# Side-chain changes in a minibinder against ORF076

The site on ORF076 poses a mixed chemical problem. Its strands expose aliphatic and aromatic side chains that a binder can bury, but charged groups and tyrosine hydroxyls lie beside them and cost energy to strip of water unless they find new partners.

Target sequence: MPIMLYYLNSEPRGNNYEVHSEECEYLPSSSHREFLGAFYDCQEAVQKAKNLHPSFKIDGCFFCSRDCHQF

Starting binder, 90 residues: GRAALKRAIEIMRKLPMPKAAKPRISEEDFDLFLKQAQAVVNNPNLSEAEFRKQARVIADYLLKMADLFLAFTKSPADRRQLELVKRLLN

In silico complex, binder last:
């Protein structure tokens, strides 16, 4: 996987918060996303989001982070 | 190492982002990345192992961005600075 910036949506969709890469067609606007950092894959981005928000149910976006999409 | 990565971050922060590169990543998002990278290289309390891990990630993203900038940047001076960044990061 090429290295990319990753983001967490600021508002949940249902019970889940989703991780998106910089190339995602469904990337939330800048005011509706939290910058996570640069990562080689979505697994590291999801782990960062879990570390920052232990109570959140973190998922990967179905479209840009399919390998991390569980819910 | 740390000194080369710090120099590369400082160079990239001063270079203008080419207009053609902006549809792929915004200047605001790249600035957030650079601020995060700067905090890593200025943190004396990271273990050697954690620093190496984070430094490799930062270097790889800077190399990606340097290549993106070089694809569109016409200024010979700016291009020389971008080539220096690539040499610093290998």
């Amino acid at each position: 996987m090429p290295i990319m910036l990753y983001y967490l949506n600021s508002e949940p969709r249902g019970n889940n918060y989703e991780v998106h890469s910089e190339e995602c067609e469904y990337l939330p606007s800048s005011s509706h996303r939290e910058f996570l950092g640069a990562f080689y894959d979505c697994q590291e981005a999801v782990q960062k989001a879990k570390n920052l928000h232990p109570s959140f149910k973190i998922d990967g976006c179905f479209f840009c982070s399919r390998d991390c999409h569980q819910f | 190492g740390r000194a080369a990565l710090k120099r590369a971050i400082e160079i990239m922060r001063k270079l203008p982002m080419p207009k053609a590169a902006k549809p792929r990543i915004s200047e605001e998002d790249f600035d957030l990345f650079l601020k995060q990278a700067q905090a890593v290289v200025n943190n004396p309390n990271l273990s050697e192992a954690e620093f190496r891990k984070q430094a490799r990630v930062i270097a790889d993203y800077l190399l990606k961005m340097a290549d993106l900038f070089l694809a569109f940047t016409k200024s010979p001076a700016d291009r020389r600075q971008l080539e220096l960044v690539k040499r610093l990061l290998n």

The binder meets the site with helices 2 and 3. All structures and all shifts in binding described here are computational predictions, unconfirmed by measurement. Changes are always in the binder, and each mutant is made from and compared with the template, the best design up to that point.

## 1. I25->V/F33->W

Loop residue I25 grazes target L5, while F33 in helix 2 packs against target L5 and A38. The modelled interaction gets weaker, and the starting design remains the template. W33 keeps both contacts and adds target F35, while V25 only brushes target E22. The contacts do not explain the loss.

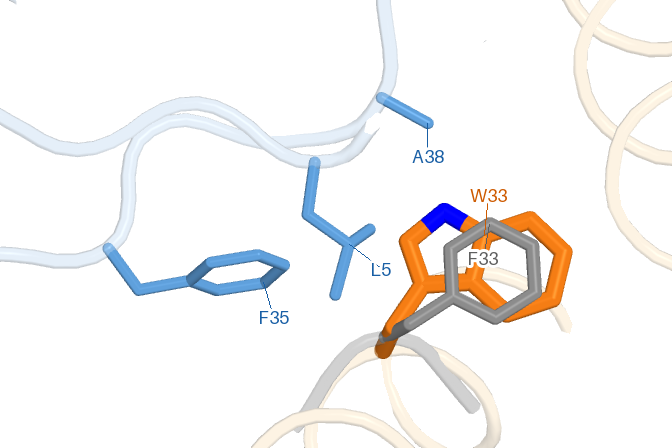
F33->W beside target L5, F35 and A38, with the old side chain gray, the new one orange and target residues blue. The close-ups each come from a single predicted structure, whose polar contacts are dashed; only those that persist from model to model count as bonds in the text.

## 2. R24->K/D60->K/Y61->F

Loop residue R24 brushes target E22. In helix 3, D60 contacts target I3 and hydrogen-bonds to Y40, while Y61 covers target I3, M4, L5 and A38 and hydrogen-bonds to E22. By the model, this mutant is far less likely to bind, and it has no reliable pose. Reversing the charge at 60 and removing the hydroxyl at 61 plausibly break both hydrogen bonds.

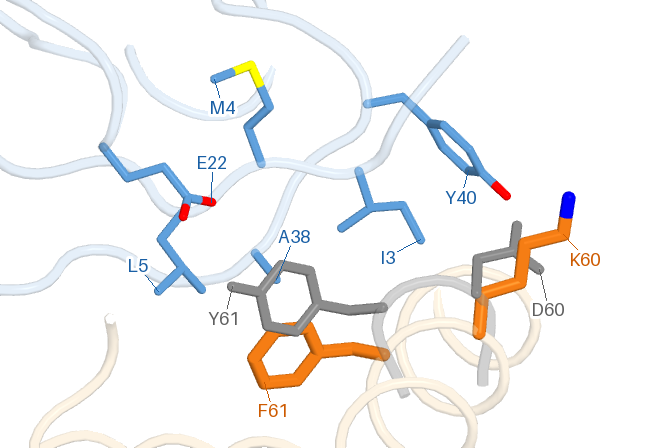
Y61->F and D60->K with target I3, M4, L5, E22, A38 and Y40.

## 3. V57->L/Y61->T

V57 in helix 3 rests on target I3, A38 and Y40, next to the patch under binder Y61. The modelled interaction weakens, and the binder cannot be placed with confidence. Threonine is probably too short to cover that patch or reach target E22, and leucine may crowd its surroundings.

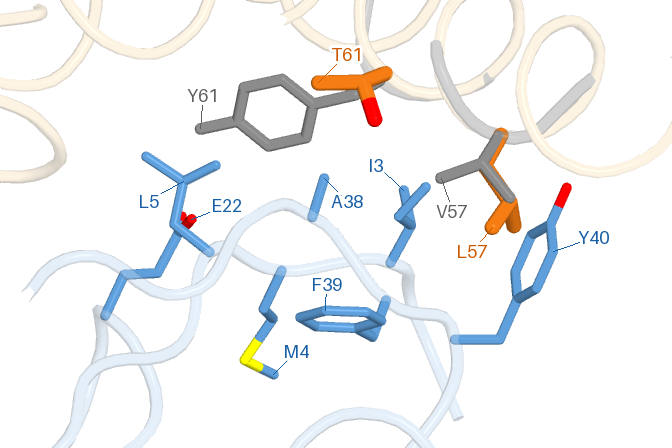
Y61->T and V57->L laid onto the template's pose, near target I3, L5, E22, A38 and Y40.

## 4. I25->A/L32->F

I25 has only its marginal contact with target L5, and L32 in helix 2 lies against target F35. Binding becomes much less likely, by the model, with no dependable pose. A phenyl ring may not fit beside target F35, although the shortened loop residue could also contribute.

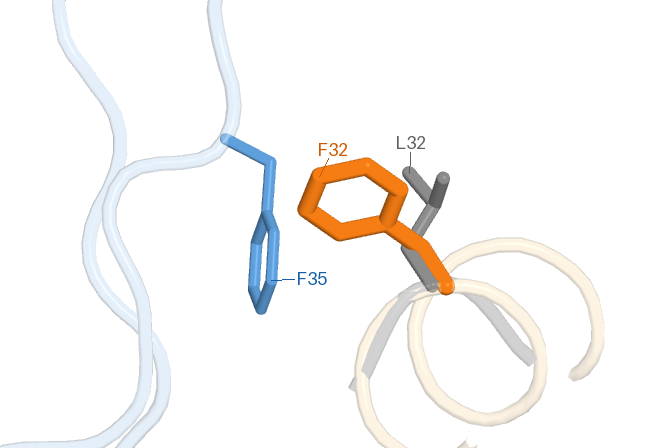
L32->F laid onto the template's pose, beside target F35.

## 5. R24->H/D60->E/K64->G

R24 skims target E22, and D60 hydrogen-bonds to target Y40. K64 in helix 3 bonds to the backbone of target I3 and forms a salt bridge with E22. The modelled interaction is much weaker and the pose uncertain. Glycine can make neither of the lysine's bonds and tends to destabilize helices, while glutamate may overshoot target Y40.

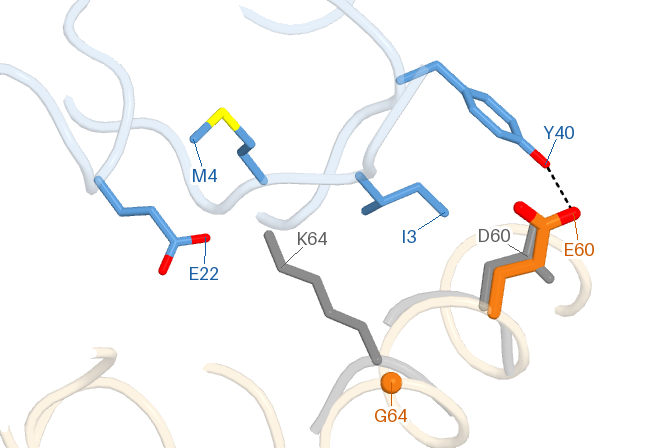
D60->E and K64->G with target I3, M4, E22 and Y40.

## 6. F33->Y/R56->H/D60->N

F33 sits on target L5 and A38. R56 in helix 3 grazes target Y40, the hydrogen-bond partner of binder D60. The model finds this mutant far less likely to bind and settles on no pose. Tyrosine may bring an unpaired hydroxyl into a nonpolar contact, and asparagine is a weaker acceptor than aspartate.

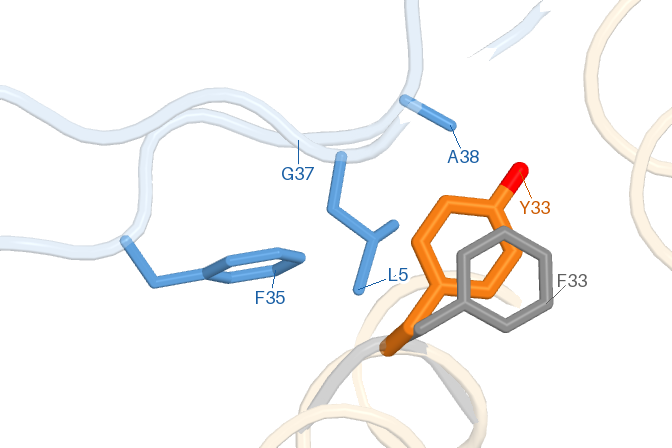
F33->Y laid onto the template's pose, near target L5, F35, G37 and A38.

## 7. A20->G/I25->R

Both positions lie in a loop, where A20 makes no lasting target contact and I25 just reaches target L5. The modelled interaction gets stronger, and this mutant becomes the template. R25 packs against target L27 despite approaching the like charge of target R33, while G20 stays off the interface. Arginine's reach may explain the gain, but glycine could also help by freeing the loop.

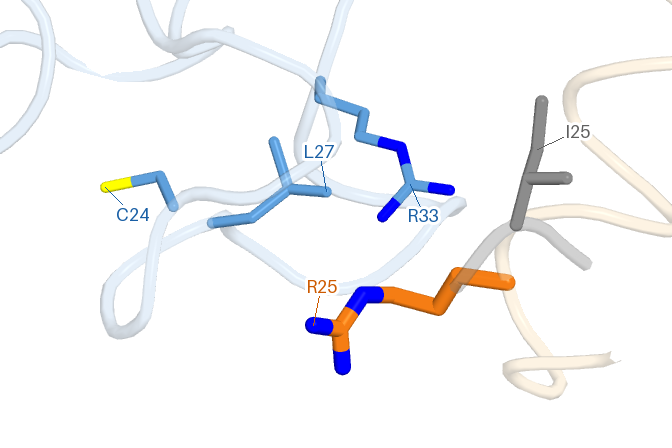
I25->R with target C24, L27 and R33, the old binder laid onto the new pose.

## 8. R24->K/R25->F/D29->E

In the new template, R24 has no persistent contact and R25 lies on target L27. D29 in helix 2 hydrogen-bonds to target Y7 and pairs with R33. This mutant is less likely to bind, by the model. E29 keeps the salt bridge and packing on target Y7 but loses the hydrogen bond. F25 moves to target L5 and E22, K24 meets target E23, and binder F33 gains target F35. The added packing apparently fails to offset the lost contacts.

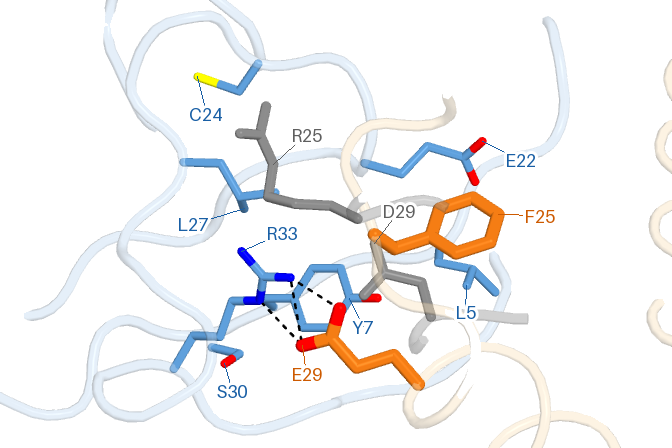
D29->E and R25->F with target L5, Y7, E22, L27 and R33.

## 9. D29->S/V57->A/K64->I

D29 engages target Y7 and R33, V57 packs on target A38 and Y40, and K64 bonds to target E22 and the I3 backbone. The modelled interaction weakens sharply, leaving no trustworthy pose. Removing two charged partners and trimming a nonpolar contact probably loosens both helices at once.

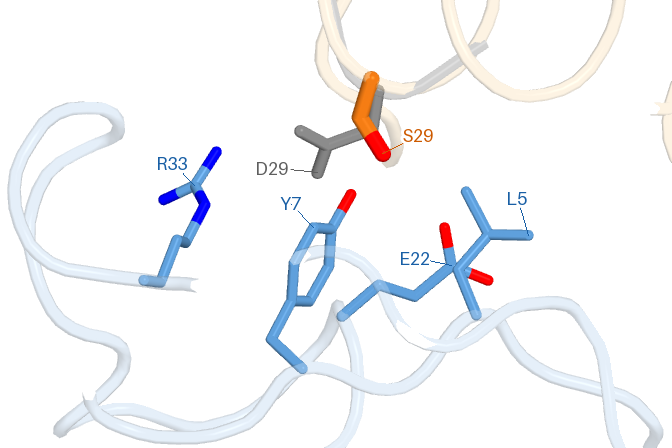
D29->S laid onto the template's pose, near target L5, Y7, E22 and R33.

## 10. D29->T/S75->D

D29 is the partner of target Y7 and R33, whereas loop residue S75 has no regular contact. By the model, binding is far less likely, and no pose is well supported. Threonine cannot form the salt bridge, which may leave target R33 unpaired, though an indirect effect of D75 is also possible.

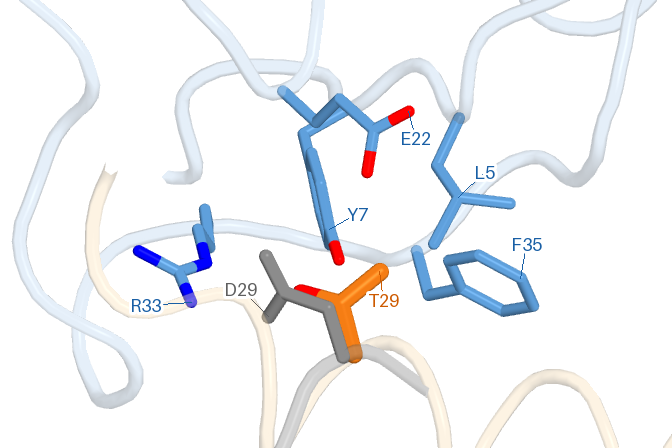
D29->T laid onto the template's pose, near target Y7, R33 and F35.

## 11. D29->T/L32->D/L63->K

D29 bonds to target Y7 and R33, L32 packs on target F35, and L63 in helix 3 makes no sustained contact. The modelled interaction gets much stronger, and these changes are carried forward as the new template.

T29 packs against target Y7, while D32 takes over the hydrogen bond to Y7 and contacts both its ring and that of F35. Binder E28 now pairs with target R33, and binder R25 bonds to the backbone of target C24. K63 stays off the interface, and binder K64 loses its salt bridge to target E22. Since mutant 10 also carries T29, that change seems to depend on context. It is probably tolerated here because D32 and E28 assume the polar roles of D29, but no change is tested alone.

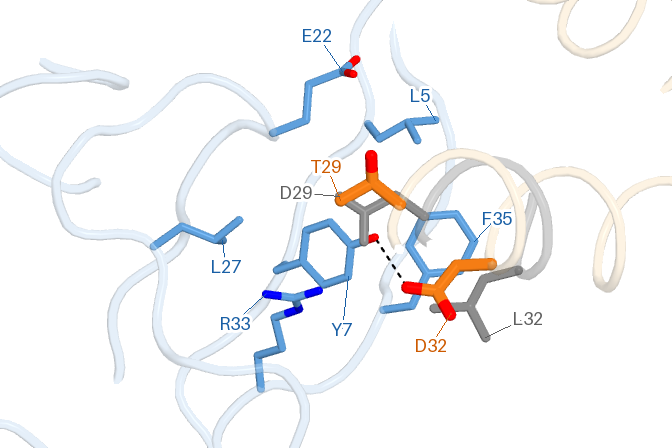
D29->T and L32->D with target L5, Y7, L27, R33 and F35.

## 12. R25->L/D60->E

R25 now contacts target L27 and the C24 backbone, and D60 hydrogen-bonds to target Y40. This mutant is much less likely to bind, by the model. L25 merely grazes target E22, and E60 leaves Y40 for target I3. Binder E28 gains a bond to target S30 and binder V57 reaches target I3, but these apparently cannot replace the anchors lost in the loop and helix 3.

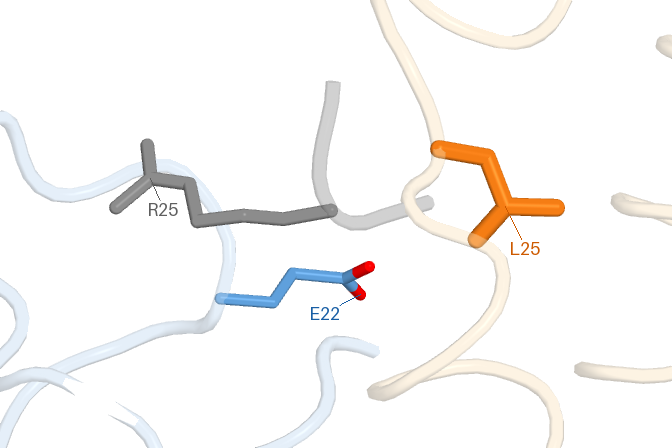
R25->L near target E22, the old binder laid onto the new pose.

## 13. E28->D/D32->Y/D60->Q

These three acids engage target R33, Y7 and Y40, respectively. The modelled interaction becomes far weaker, with no convincing pose. D28 may fall short of target R33, Y32 may crowd target Y7 and F35, and Q60 lacks the charge that strengthens a bond to a tyrosine hydroxyl.

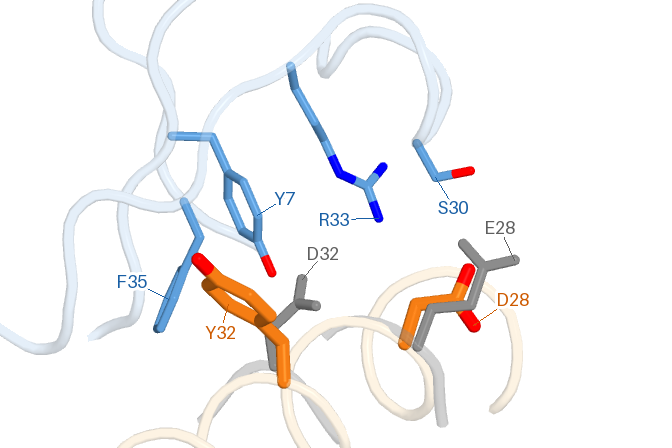
D32->Y and E28->D laid onto the template's pose, near target Y7, S30, R33 and F35.

## 14. R25->W/D32->M/D60->L

R25, D32 and D60 hydrogen-bond to the target's C24 backbone, Y7 and Y40, respectively. The model rates binding as far less likely. M32 retains only target F35, L60 packs on target I3 and Y40, and W25 bonds to target E22 instead. Binder R24 gains target E23 and binder V57 gains target I3, but the salt bridge from binder E28 disappears. Nonpolar packing seems a poor substitute for the bonds to the two tyrosines.

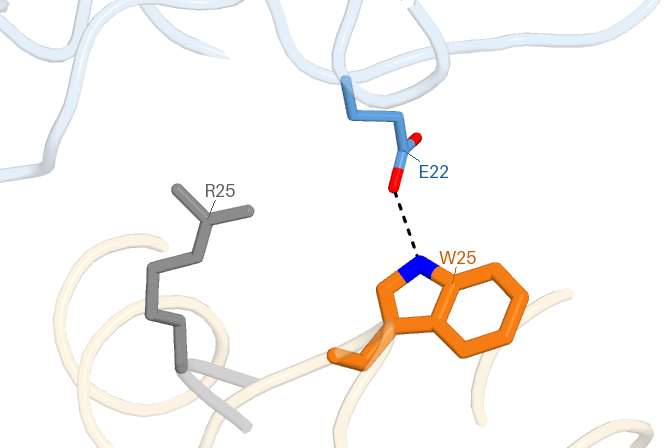
R25->W near target E22, the old binder laid onto the new pose.

## 15. F30->L/Y61->W

F30 in helix 2 skims target L5, while Y61 packs on target I3, M4, L5 and E22 and hydrogen-bonds to E22. The modelled interaction gets much weaker. L30 loses touch with the target. W61 keeps the hydrogen bond and packing on target I3 and L5 but leaves M4. Binder V57 and D60 gain target I3, D60 stops packing on target Y40, and binder K64 regains its salt bridge. The larger ring may displace helix 3, or L30 may disturb the binder's own packing.

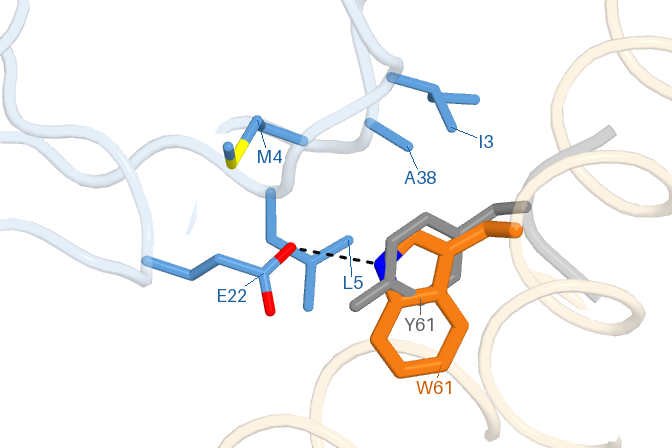
Y61->W with target I3, M4, L5, E22 and A38.

## 16. Y61->R/K64->D

Y61 spans target I3 to L5 and bonds to E22, and K64 bonds to the target I3 backbone. By the model, the mutant is far less likely to bind. R61 pairs with target E22, bonds to the I3 backbone and packs on I3 and L5, while D64 only brushes target P2 and I3. Binder Q36 gains a bond to the target A38 backbone, but R25 loses its backbone bond and D60 shifts its packing from target Y40 to I3. A new salt bridge apparently cannot make up for the lost ring and lysine.

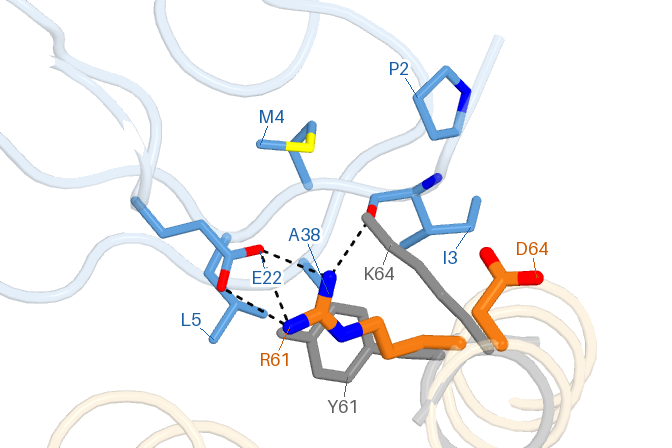
Y61->R and K64->D with target P2, I3, M4, L5 and E22.

## 17. T29->Y/D32->V/D60->F

T29 packs against target Y7, while D32 and D60 hydrogen-bond to target Y7 and Y40. The modelled interaction is greatly weakened, and the placement is unreliable. Valine and phenylalanine cannot accept those bonds, and tyrosine may be too bulky at 29.

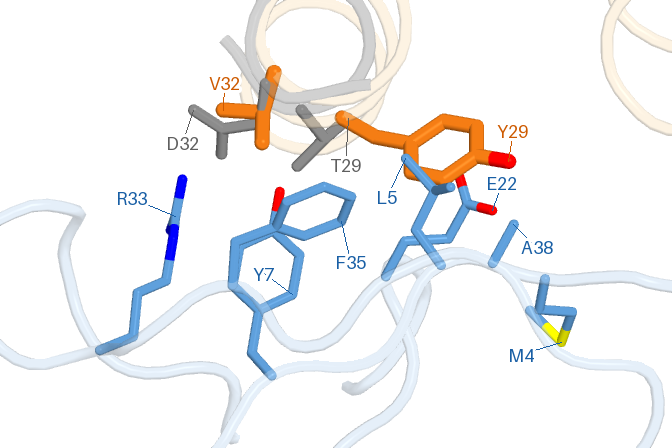
T29->Y and D32->V laid onto the template's pose, near target L5, Y7, R33 and F35.

## 18. E28->M/Y61->F

E28 pairs with target R33, and Y61 covers target I3 to L5 while bonding to E22. Binding is much less likely, by the model, and no clear pose emerges. Both replacements keep a similar size but drop a polar group, which probably deprives two target charges of their partners.

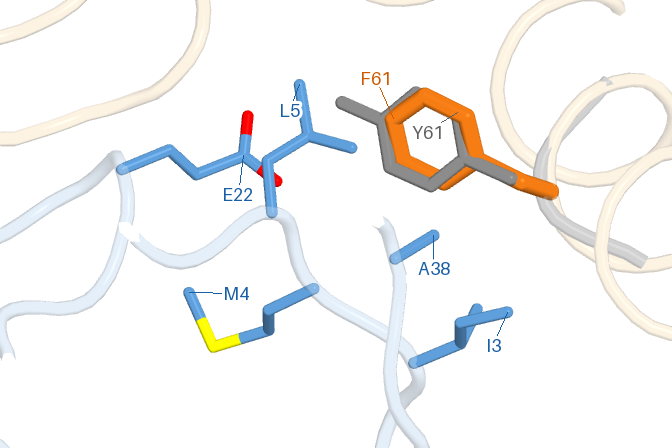
Y61->F laid onto the template's pose, near target I3, M4, L5, E22 and A38.

## What the predictions favor

The best design is mutant 11, carrying A20->G/I25->R/D29->T/L32->D/L63->K. It has a confidently modelled interface and is far more likely to bind than the starting design, by the model.

Final sequence: GRAALKRAIEIMRKLPMPKGAKPRRSEETFDDFLKQAQAVVNNPNLSEAEFRKQARVIADYLKKMADLFLAFTKSPADRRQLELVKRLLN

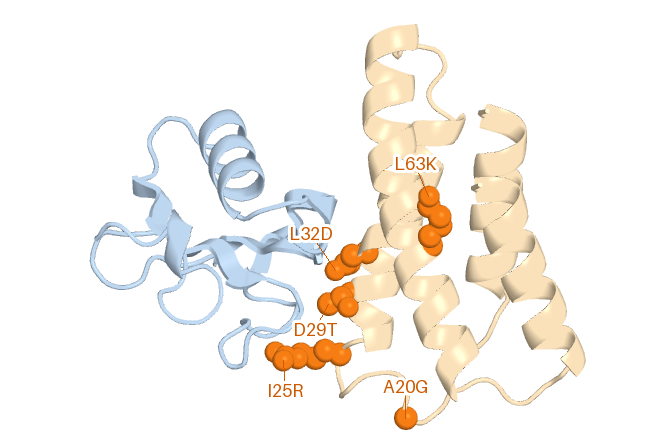
The final complex, with the target pale blue, the binder pale orange and side chains that differ from the start as orange spheres.

The predictions favor a nonpolar center bordered by matched polar groups, although every mutant combines changes, so individual preferences are inferences. At the center, binder F33 and V57 cover target L5, A38 and Y40, and binder Q36 rests on target F35. Position 61 favors tyrosine, whose ring covers target I3 to L5 while its hydroxyl reaches E22.

At the border, the target's Y7 and Y40 are best served by short acids, binder D32 and D60. Binder E28 pairs with target R33, with compact T29 nearby. Long basic side chains suit the edges: binder R25 and K64 reach the target backbone at C24 and I3, and binder K22 pairs with target E23.

The predictions argue against replacing D60 or Y61, placing bulky rings at 29 or 32, exchanging hydrogen-bonding groups for hydrophobic bulk, and removing a polar partner of the target unless another residue takes over its role.